Engineer: The target is a coiled coil domain-containing protein from Methanotrichaceae, possibly just one domain of it: MKKNEKGQVEKESFIEETKAKMDEWSAELDKLKSKAERAEGDVKYRYKEQIEMLQDKQKIAQETLAELQKVSDESWTDFKEGMHSTLTDIKKAMEDAKSKLK

The starting binder is an antibody Fv: VH: QVHLVQSGAEVKKPGASVKVSCKASGYTFTDDFIHWVRQAPGQRLEWMGWIFLKSSNTRYSQKFQDRVTITRDTSASTAYMELSSLRSEDTAVYYCALETFNPSLPGSDIWGQGTMVTVSS VL: DIVMTQSPDSLAVSLGERATINCKSSQNLLHYILKINRLAWYQQKPGQPPKLLFYWASVRASGVPDRFSGSGSGTDFTLTISSLQAEDVAVYYCHQSLDSPETFGGGTKVEIK

The two are predicted to dock like this:
């Protein structure tokens, strides 16, 4: 198997796994939006603030994934690390939001 | 080819609402964003917000957040922008623009033709 | 809000000569994770929607002629037309997408001298 072909398969597998993770987080964000619609007072503002932050991070993740798809197989591992950092940031933000919102 | 086709020009009175449609054709975009941007006569472009087409998650400019609603109909490949409590200063051309992550369209720039909304007494 | 300041407001250039448009942002536009500048350039002709010329400050959009170039980093950005053609008469806008709300510069009108 050629080196470029193996690298292309690893990149495509990582992209597909990342898309699945982003779908999971989009579903979690929808749950937070539903809770925010039922919340009142200061809690509702905290929900809205957390939701907006998560929406911004979601957009960054989509942009990162799109650029990962554009880079060469030879340089994609640098973008892979950027993507891991982005996904970690989203995970931490989601966990923090859930802990702050009862 | 990807095209965004917007609904036609509108004339409204102050206090009314307007809903502008933006239909995407030629390609299906599930992981893409539609932005809404307006331009008053002789003025700079002004960003209003975006919608993520896959989930309908939205982000609005704080300036418009109380008056703008951006929605989409996935089955019709159409996004909508509704602006309520219209004022004369809302007179502008309203554009939708597609931010696509399709690798077959690198560096592509896709804007609707614009919808003139005139608010007058 | 990130303020985008363009200079000059208008520019008259002879056919075949160089046009230079500057854009300054009130904040650094370099994305801390992606290591890219969240800056775009648009061309707009009367009665038309904007047309993307460059994104990430210097990456050429599809179909943009080689005489256009984008450069700069951080807070200072430049759009250059190396040899002005008649069809380049337009208003040019810079745009930041680093932070919400996304914002545009005031525009630079380019005319034939």
């Amino acid at each position: 198997m050629k080196k470029n072909e193996k690298g292309q398969v690893e990149k495509e597998s990582f992209i597909e796994e990342t898309k699945a993770k982003m779908d999971e987080w989009s579903a979690e964000l929808d749950k937070l939006k539903s809770k925010a619609e039922r919340a009142e007072g200061d809690v509702k503002y905290r929900y809205k603030e957390q939701i907006e932050m998560l929406q911004d991070k979601q957009k960054i993740a989509q942009e990162t994934l799109a650029e990962l798809q554009k880079v060469s197989d030879e340089s994609w591992t640098d973008f892979k690390e950027g993507m891991h950092s982005t996904l970690t940031d989203i995970k931490k933000a989601m966990e923090d939001a859930k802990s702050k919102l009862k | 080819q990807v095209h965004l086709v917007q609904s036609g020009a509108e004339v409204k009175k102050p206090g009314a609402s307007v809903k502008v449609s933006c239909k995407a054709s030629g390609y299906t975009f599930t992981d893409d964003f539609i932005h809404w941007v307006r331009q008053a006569p002789g003025q700079r472009l002004e960003w209003m917000g975006w919608i993520f087409l896959k989930s309908s998650n939205t982000r609005y400019s704080q300036k418009f957040q109380d008056r703008v609603t951006i929605t989409r109909d996935t089955s019709a490949s159409t996004a909508y922008m509704e602006l309520s409590s219209l004022r004369s200063e809302d007179t502008a051309v309203y554009y939708c623009a597609l931010e696509t992550f399709n690798p077959s369209l690198p560096g592509s720039d896709i804007w609707g033709q614009g919808t003139m909304v005139t608010v007058s007494s | 809000d990130i303020v985008m300041t363009q200079s000059p407001d208008s520019l008259a250039v002879s056919l075949g000569e160089r046009a230079t448009i500057n854009c300054k942002s009130s904040q650094n536009l370099l994305h801390y994770i992606l290591k890219i500048n969240r800056l775009a350039w648009y061309q707009q002709k009367p009665g038309q929607p904007p047309k993307l010329l460059f994104y990430w400050a210097s990456v050429r959009a599809s179909g943009v002629p080689d005489r256009f170039s984008g450069s700069g980093s951080g807070t200072d950005f430049t759009l250059t037309i190396s040899s002005l053609q008649a069809e380049d008469v337009a208003v040019y806008y810079c745009h930041q997408s680093l932070d919400s709300p996304e914002t545009f510069g005031g525009g630079t009108k380019v005319e034939i001298k």

Where does it sit?

Analyst: On a helical surface mixing charged, polar and nonpolar side chains. All structures and outcomes here, binding included, are model predictions rather than measurements. Numbering runs sequentially along each chain. Binder residues are marked heavy or light, and the others are the target's. Each variant is compared with the reference, the best design so far.

Engineer: What does heavy N57E do?

Analyst: It is disfavored by the calculation. Heavy Asn57, in CDR-H2, rests against Leu29 and hydrogen-bonds to Lys33 and Gln58. With glutamate, the model cannot place the binder reliably. Nearby Asp30 may repel the added charge.

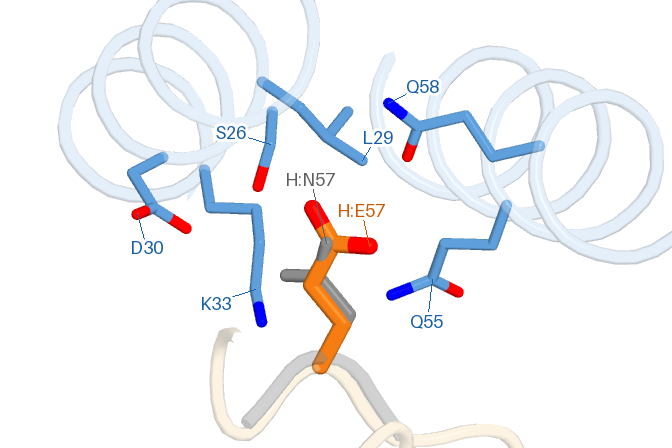
Heavy N57E near Leu29, Asp30, Lys33 and Gln58, with the old side chain gray, the new one orange and target residues blue. Here and below, any dashes link polar atoms that lie close in one sampled model; the description keeps to bonds found in a majority of the models.

Engineer: And heavy N57D/F101Y?

Analyst: The pair is predicted to be deleterious. Heavy Phe101, in CDR-H3, lies against Gln62, Glu63 and Ala66. The variant adds a hydroxyl there and an acid at heavy 57, but its pose is uncertain and the effects cannot be separated.

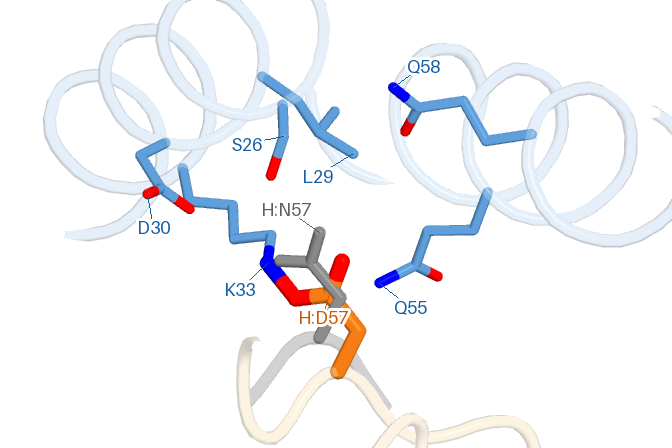
Heavy N57D near Leu29, Asp30, Lys33 and Gln58.

Engineer: How does heavy R59Q fare?

Analyst: The calculation disfavors it. Heavy Arg59, in CDR-H2, forms salt bridges with Glu52 and Asp56. Uncharged glutamine cannot, which may be why no dependable pose emerges.

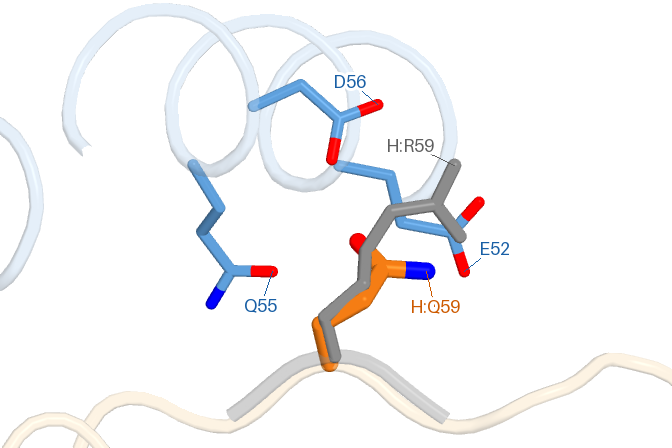
Heavy R59Q, overlaid on the reference pose, near Glu52, Gln55 and Asp56.

Engineer: What about heavy R59D/G107R?

Analyst: This is predicted to be damaging, with the placement unresolved. Aspartate would face the acids that heavy Arg59 pairs with. Heavy Gly107, in CDR-H3, only grazes Lys70, which an arginine might repel. Either swap could be responsible.

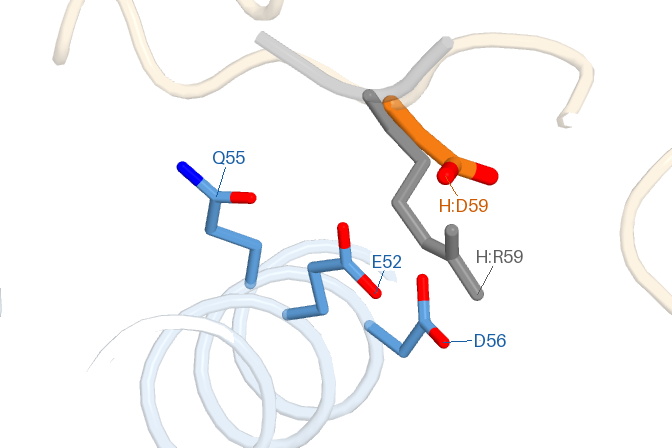
Heavy R59D, overlaid on the reference pose, near Glu52, Gln55 and Asp56.

Engineer: Heavy R59F?

Analyst: It is disfavored by the calculation, and the pose is unreliable. The ring offers bulk but no charge for Glu52 and Asp56, suggesting that size alone cannot replace arginine.

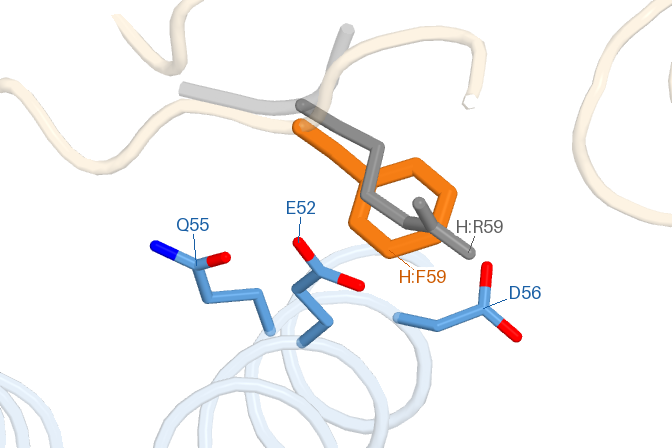
Heavy R59F near Glu52, Gln55 and Asp56.

Engineer: What happens with light R38Y?

Analyst: The swap is predicted to be deleterious, and leaves no convincing pose. Light Arg38, in CDR-L1, pairs with Glu63 while sitting near the like-charged Lys59. Losing the salt bridge apparently outweighs any relief from repulsion.

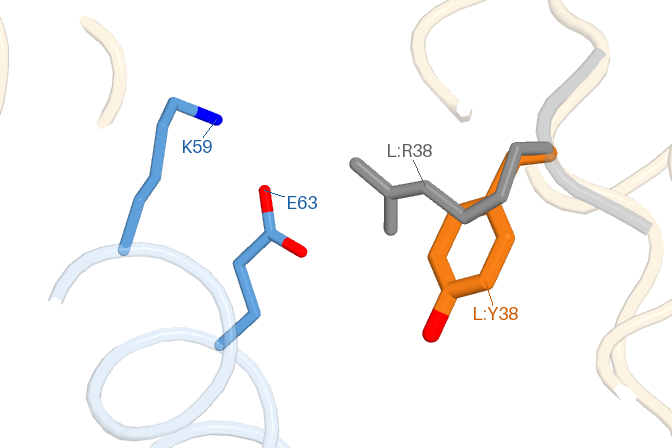
Light R38Y, overlaid on the reference pose, near Lys59 and Glu63.

Engineer: And light I33Q?

Analyst: It is strongly favored by the calculation and becomes the reference. Light Ile33, in CDR-L1, simply leans on Gly82. Glutamine lies along Ser85 and Thr86, hydrogen-bonding to both, to the Ser85 backbone and to Asp89. An amide both donates and accepts hydrogen bonds, which likely suits this polar patch. Elsewhere, light Tyr55 engages Glu67 and heavy Asn57 trades Gln58 for Asp30, while heavy Phe52 leaves Gln58 and heavy Gln65 leaves Glu52.

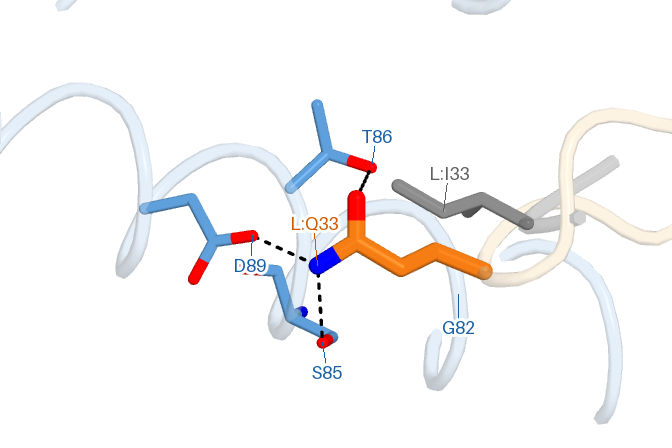
Light I33Q near Gly82, Ser85, Thr86 and Asp89.

Engineer: What does heavy W50I/S56D give?

Analyst: This CDR-H2 pair is predicted to be severely damaging. Heavy Trp50 covers Gln55 and Lys59, while heavy Ser56 has no lasting contact. Losing the broad ring could matter, as could the added acid, but the variant has no trustworthy pose to examine.

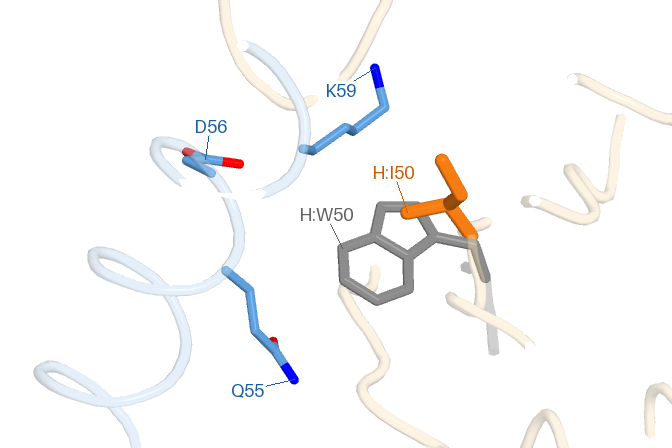
Heavy W50I near Gln55, Asp56 and Lys59.

Engineer: Heavy F52Y / light S100E?

Analyst: The calculation strongly disfavors it and settles on no clear pose. Heavy Phe52, in CDR-H2, rests on Gln62, and light Ser100, in CDR-L3, brushes Asp56. Glutamate beside that acid may be repelled, though tyrosine's hydroxyl could also interfere.

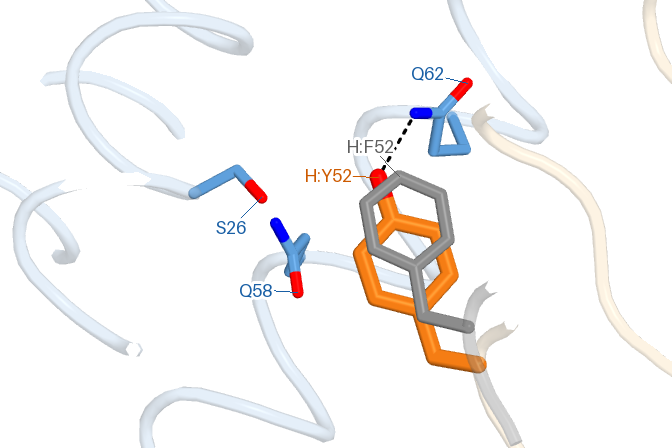
Heavy F52Y near Ser26, Gln58 and Gln62.

Engineer: How about light L34F/D99Q?

Analyst: It is predicted to be beneficial, so both swaps enter the reference. Light Leu34, in CDR-L1, contacts Thr64, Gly82 and Met83. Phenylalanine keeps these and reaches Ile60 and Ala61, plausibly filling a largely nonpolar space between helices. Light 99, in CDR-L3, has no persistent contact before or after, but removing its charge could help, so neither swap gets sole credit. Heavy Asp31 also gains a salt bridge with Lys19, while light Trp56 leaves Phe79.

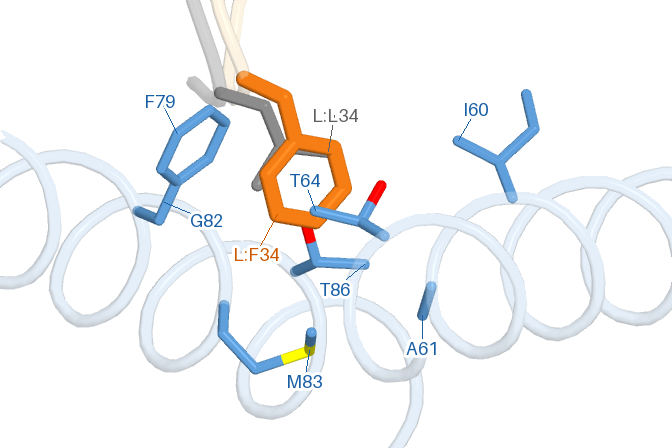
Light L34F near Ile60, Ala61, Thr64, Gly82 and Met83.

Engineer: What does heavy N57E do on this reference?

Analyst: Here it is predicted to be highly deleterious. Heavy Asn57 now hydrogen-bonds to Ser26 and lies against Asp30. Glutamate again leaves the pose in doubt, consistent with repulsion between acids.

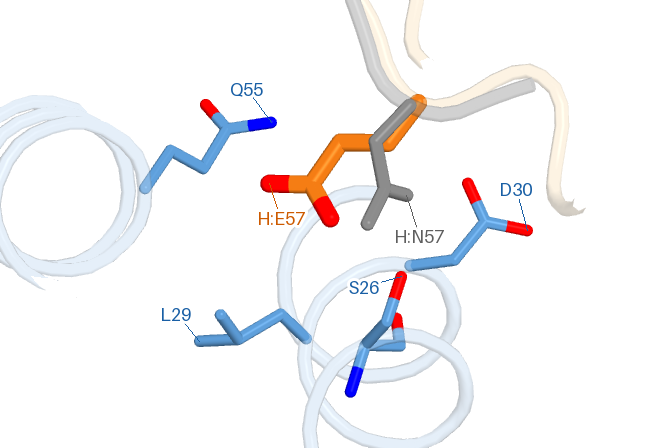
Heavy N57E, overlaid on the reference pose, near Ser26, Leu29 and Asp30.

Engineer: And light Y32Q?

Analyst: It is predicted to be neutral, and the reference stays. Light Tyr32, in CDR-L1, by now only skims Lys57 and Asp89, and glutamine holds no regular contact. The ring seems to contribute little.

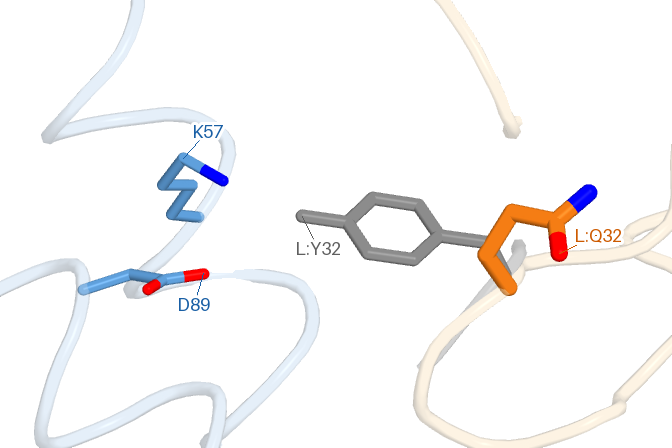
Light Y32Q near Lys57 and Asp89.

Engineer: Heavy F101L?

Analyst: That is predicted to be advantageous and is carried forward. Leucine meets Gln62, Glu63 and Ala66, just as phenylalanine does. Heavy Pro103 gains contact with Gln69, while heavy Trp50 loses Gln55. A smaller side chain may let CDR-H3 settle closer, though the contacts do not clearly explain the gain.

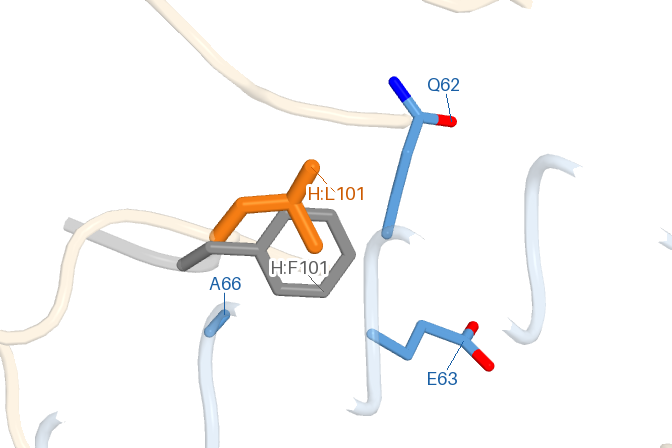
Heavy F101L near Gln62, Glu63 and Ala66.

Engineer: What comes of heavy N57R?

Analyst: It is predicted to be tolerated, without displacing the reference. Arginine keeps asparagine's hydrogen bond to the Ser26 backbone, adds one to its side chain, forms a salt bridge with Asp30, and lies against Leu29, Lys33 and Gln55. The cost of ordering and burying a long, charged side chain may cancel those gains.

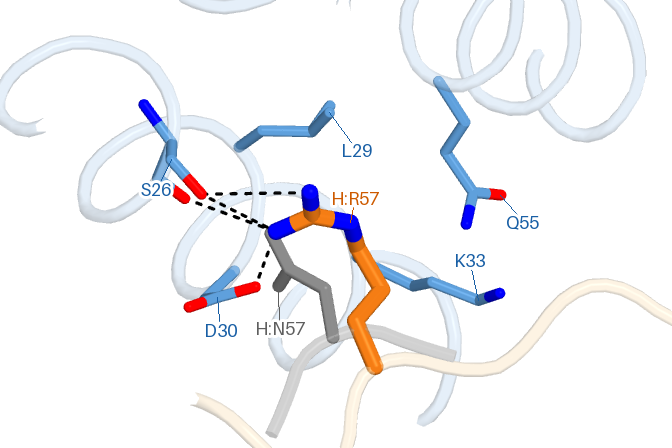
Heavy N57R near Ser26, Leu29, Asp30, Lys33 and Gln55.

Engineer: And heavy D31N/R59V?

Analyst: This variant is disfavored by the calculation. Heavy Asp31, in CDR-H1, pairs with Lys19, albeit near the like-charged Asp23, whereas asparagine makes no stable contact. Valine touches Gln55 but gives up heavy Arg59's salt bridges with Glu52 and Asp56. Either loss could contribute, and the latter fits the earlier swaps there.

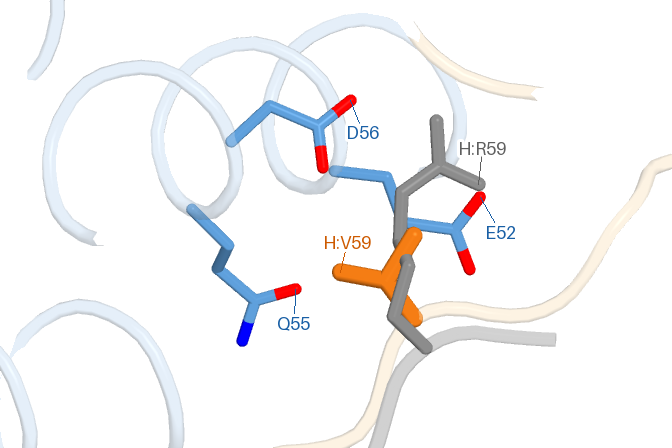
Heavy R59V near Glu52, Gln55 and Asp56.

Engineer: What about light Y55S/E102D?

Analyst: The pair is predicted to be neutral, so the reference is unchanged. Light Tyr55, in the framework, touches and hydrogen-bonds to Glu67, and light Glu102, in CDR-L3, grazes Lys59. Neither shorter replacement keeps a contact. Light Ser100 also loses its hydrogen bond to Asp56, while heavy Asn57 gains one to Ser26. The lost contacts may be dispensable or offset.

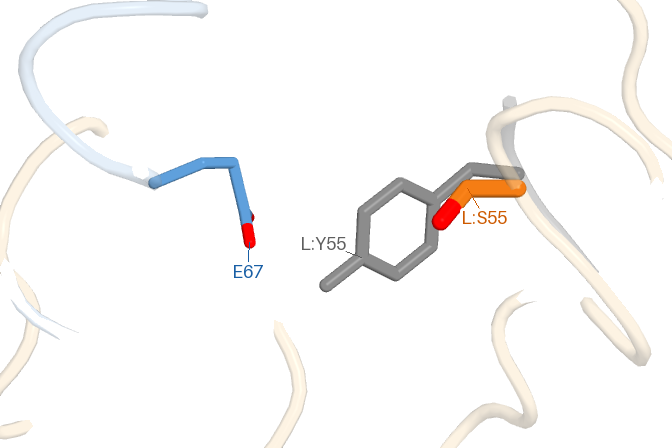
Light Y55S near Glu67.

Engineer: Heavy F33T?

Analyst: It is predicted to be damaging and is not kept. Heavy Phe33, in CDR-H1, lies against Lys59, and so does threonine. The contacts leave the result unexplained, though a ring may cover lysine's long side chain better.

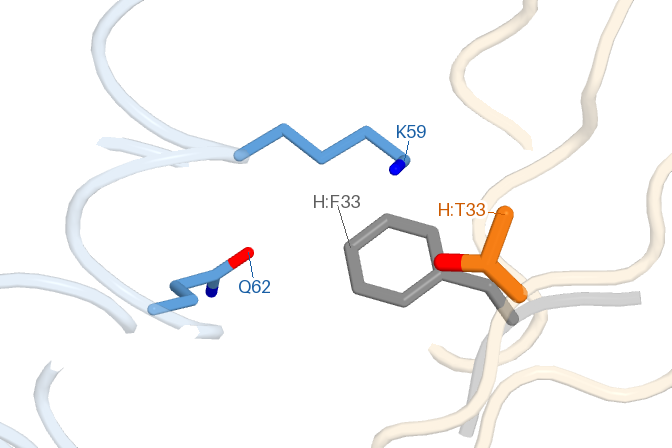
Heavy F33T near Lys59 and Gln62.

Engineer: Which design comes out best overall?

Analyst: The one with heavy F101L and light I33Q/L34F/D99Q. It is strongly favored by the calculation over the start, with a confidently predicted interface. Its sequence is: VH: QVHLVQSGAEVKKPGASVKVSCKASGYTFTDDFIHWVRQAPGQRLEWMGWIFLKSSNTRYSQKFQDRVTITRDTSASTAYMELSSLRSEDTAVYYCALETLNPSLPGSDIWGQGTMVTVSS VL: DIVMTQSPDSLAVSLGERATINCKSSQNLLHYQFKINRLAWYQQKPGQPPKLLFYWASVRASGVPDRFSGSGSGTDFTLTISSLQAEDVAVYYCHQSLQSPETFGGGTKVEIK

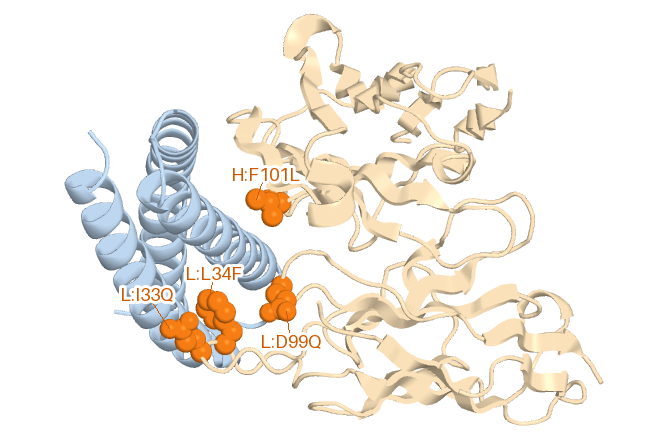
The whole final complex, with the target pale blue, the binder pale orange and side chains that differ from the start as orange spheres.

Engineer: So what does this target want from a binder?

Analyst: The predictions favor glutamine at light 33 for Ser85, Thr86 and Asp89, and arginines at heavy 59 for Glu52 and Asp56 and at light 38 for Glu63. For packing, they favor leucine at heavy 101 against Gln62, Glu63 and Ala66, and phenylalanine at heavy 33 over Lys59, which also pairs with heavy Glu99. Phenylalanine at light 34 between the helices and tryptophan at heavy 50 belong in the picture too, though their evidence comes from paired swaps.

Heavy 57 accepts asparagine or arginine, and light 32 appears forgiving. The predictions argue against an acid at heavy 57 beside Asp30, against replacing the arginines at heavy 59 and light 38, and against shrinking heavy 33 to threonine.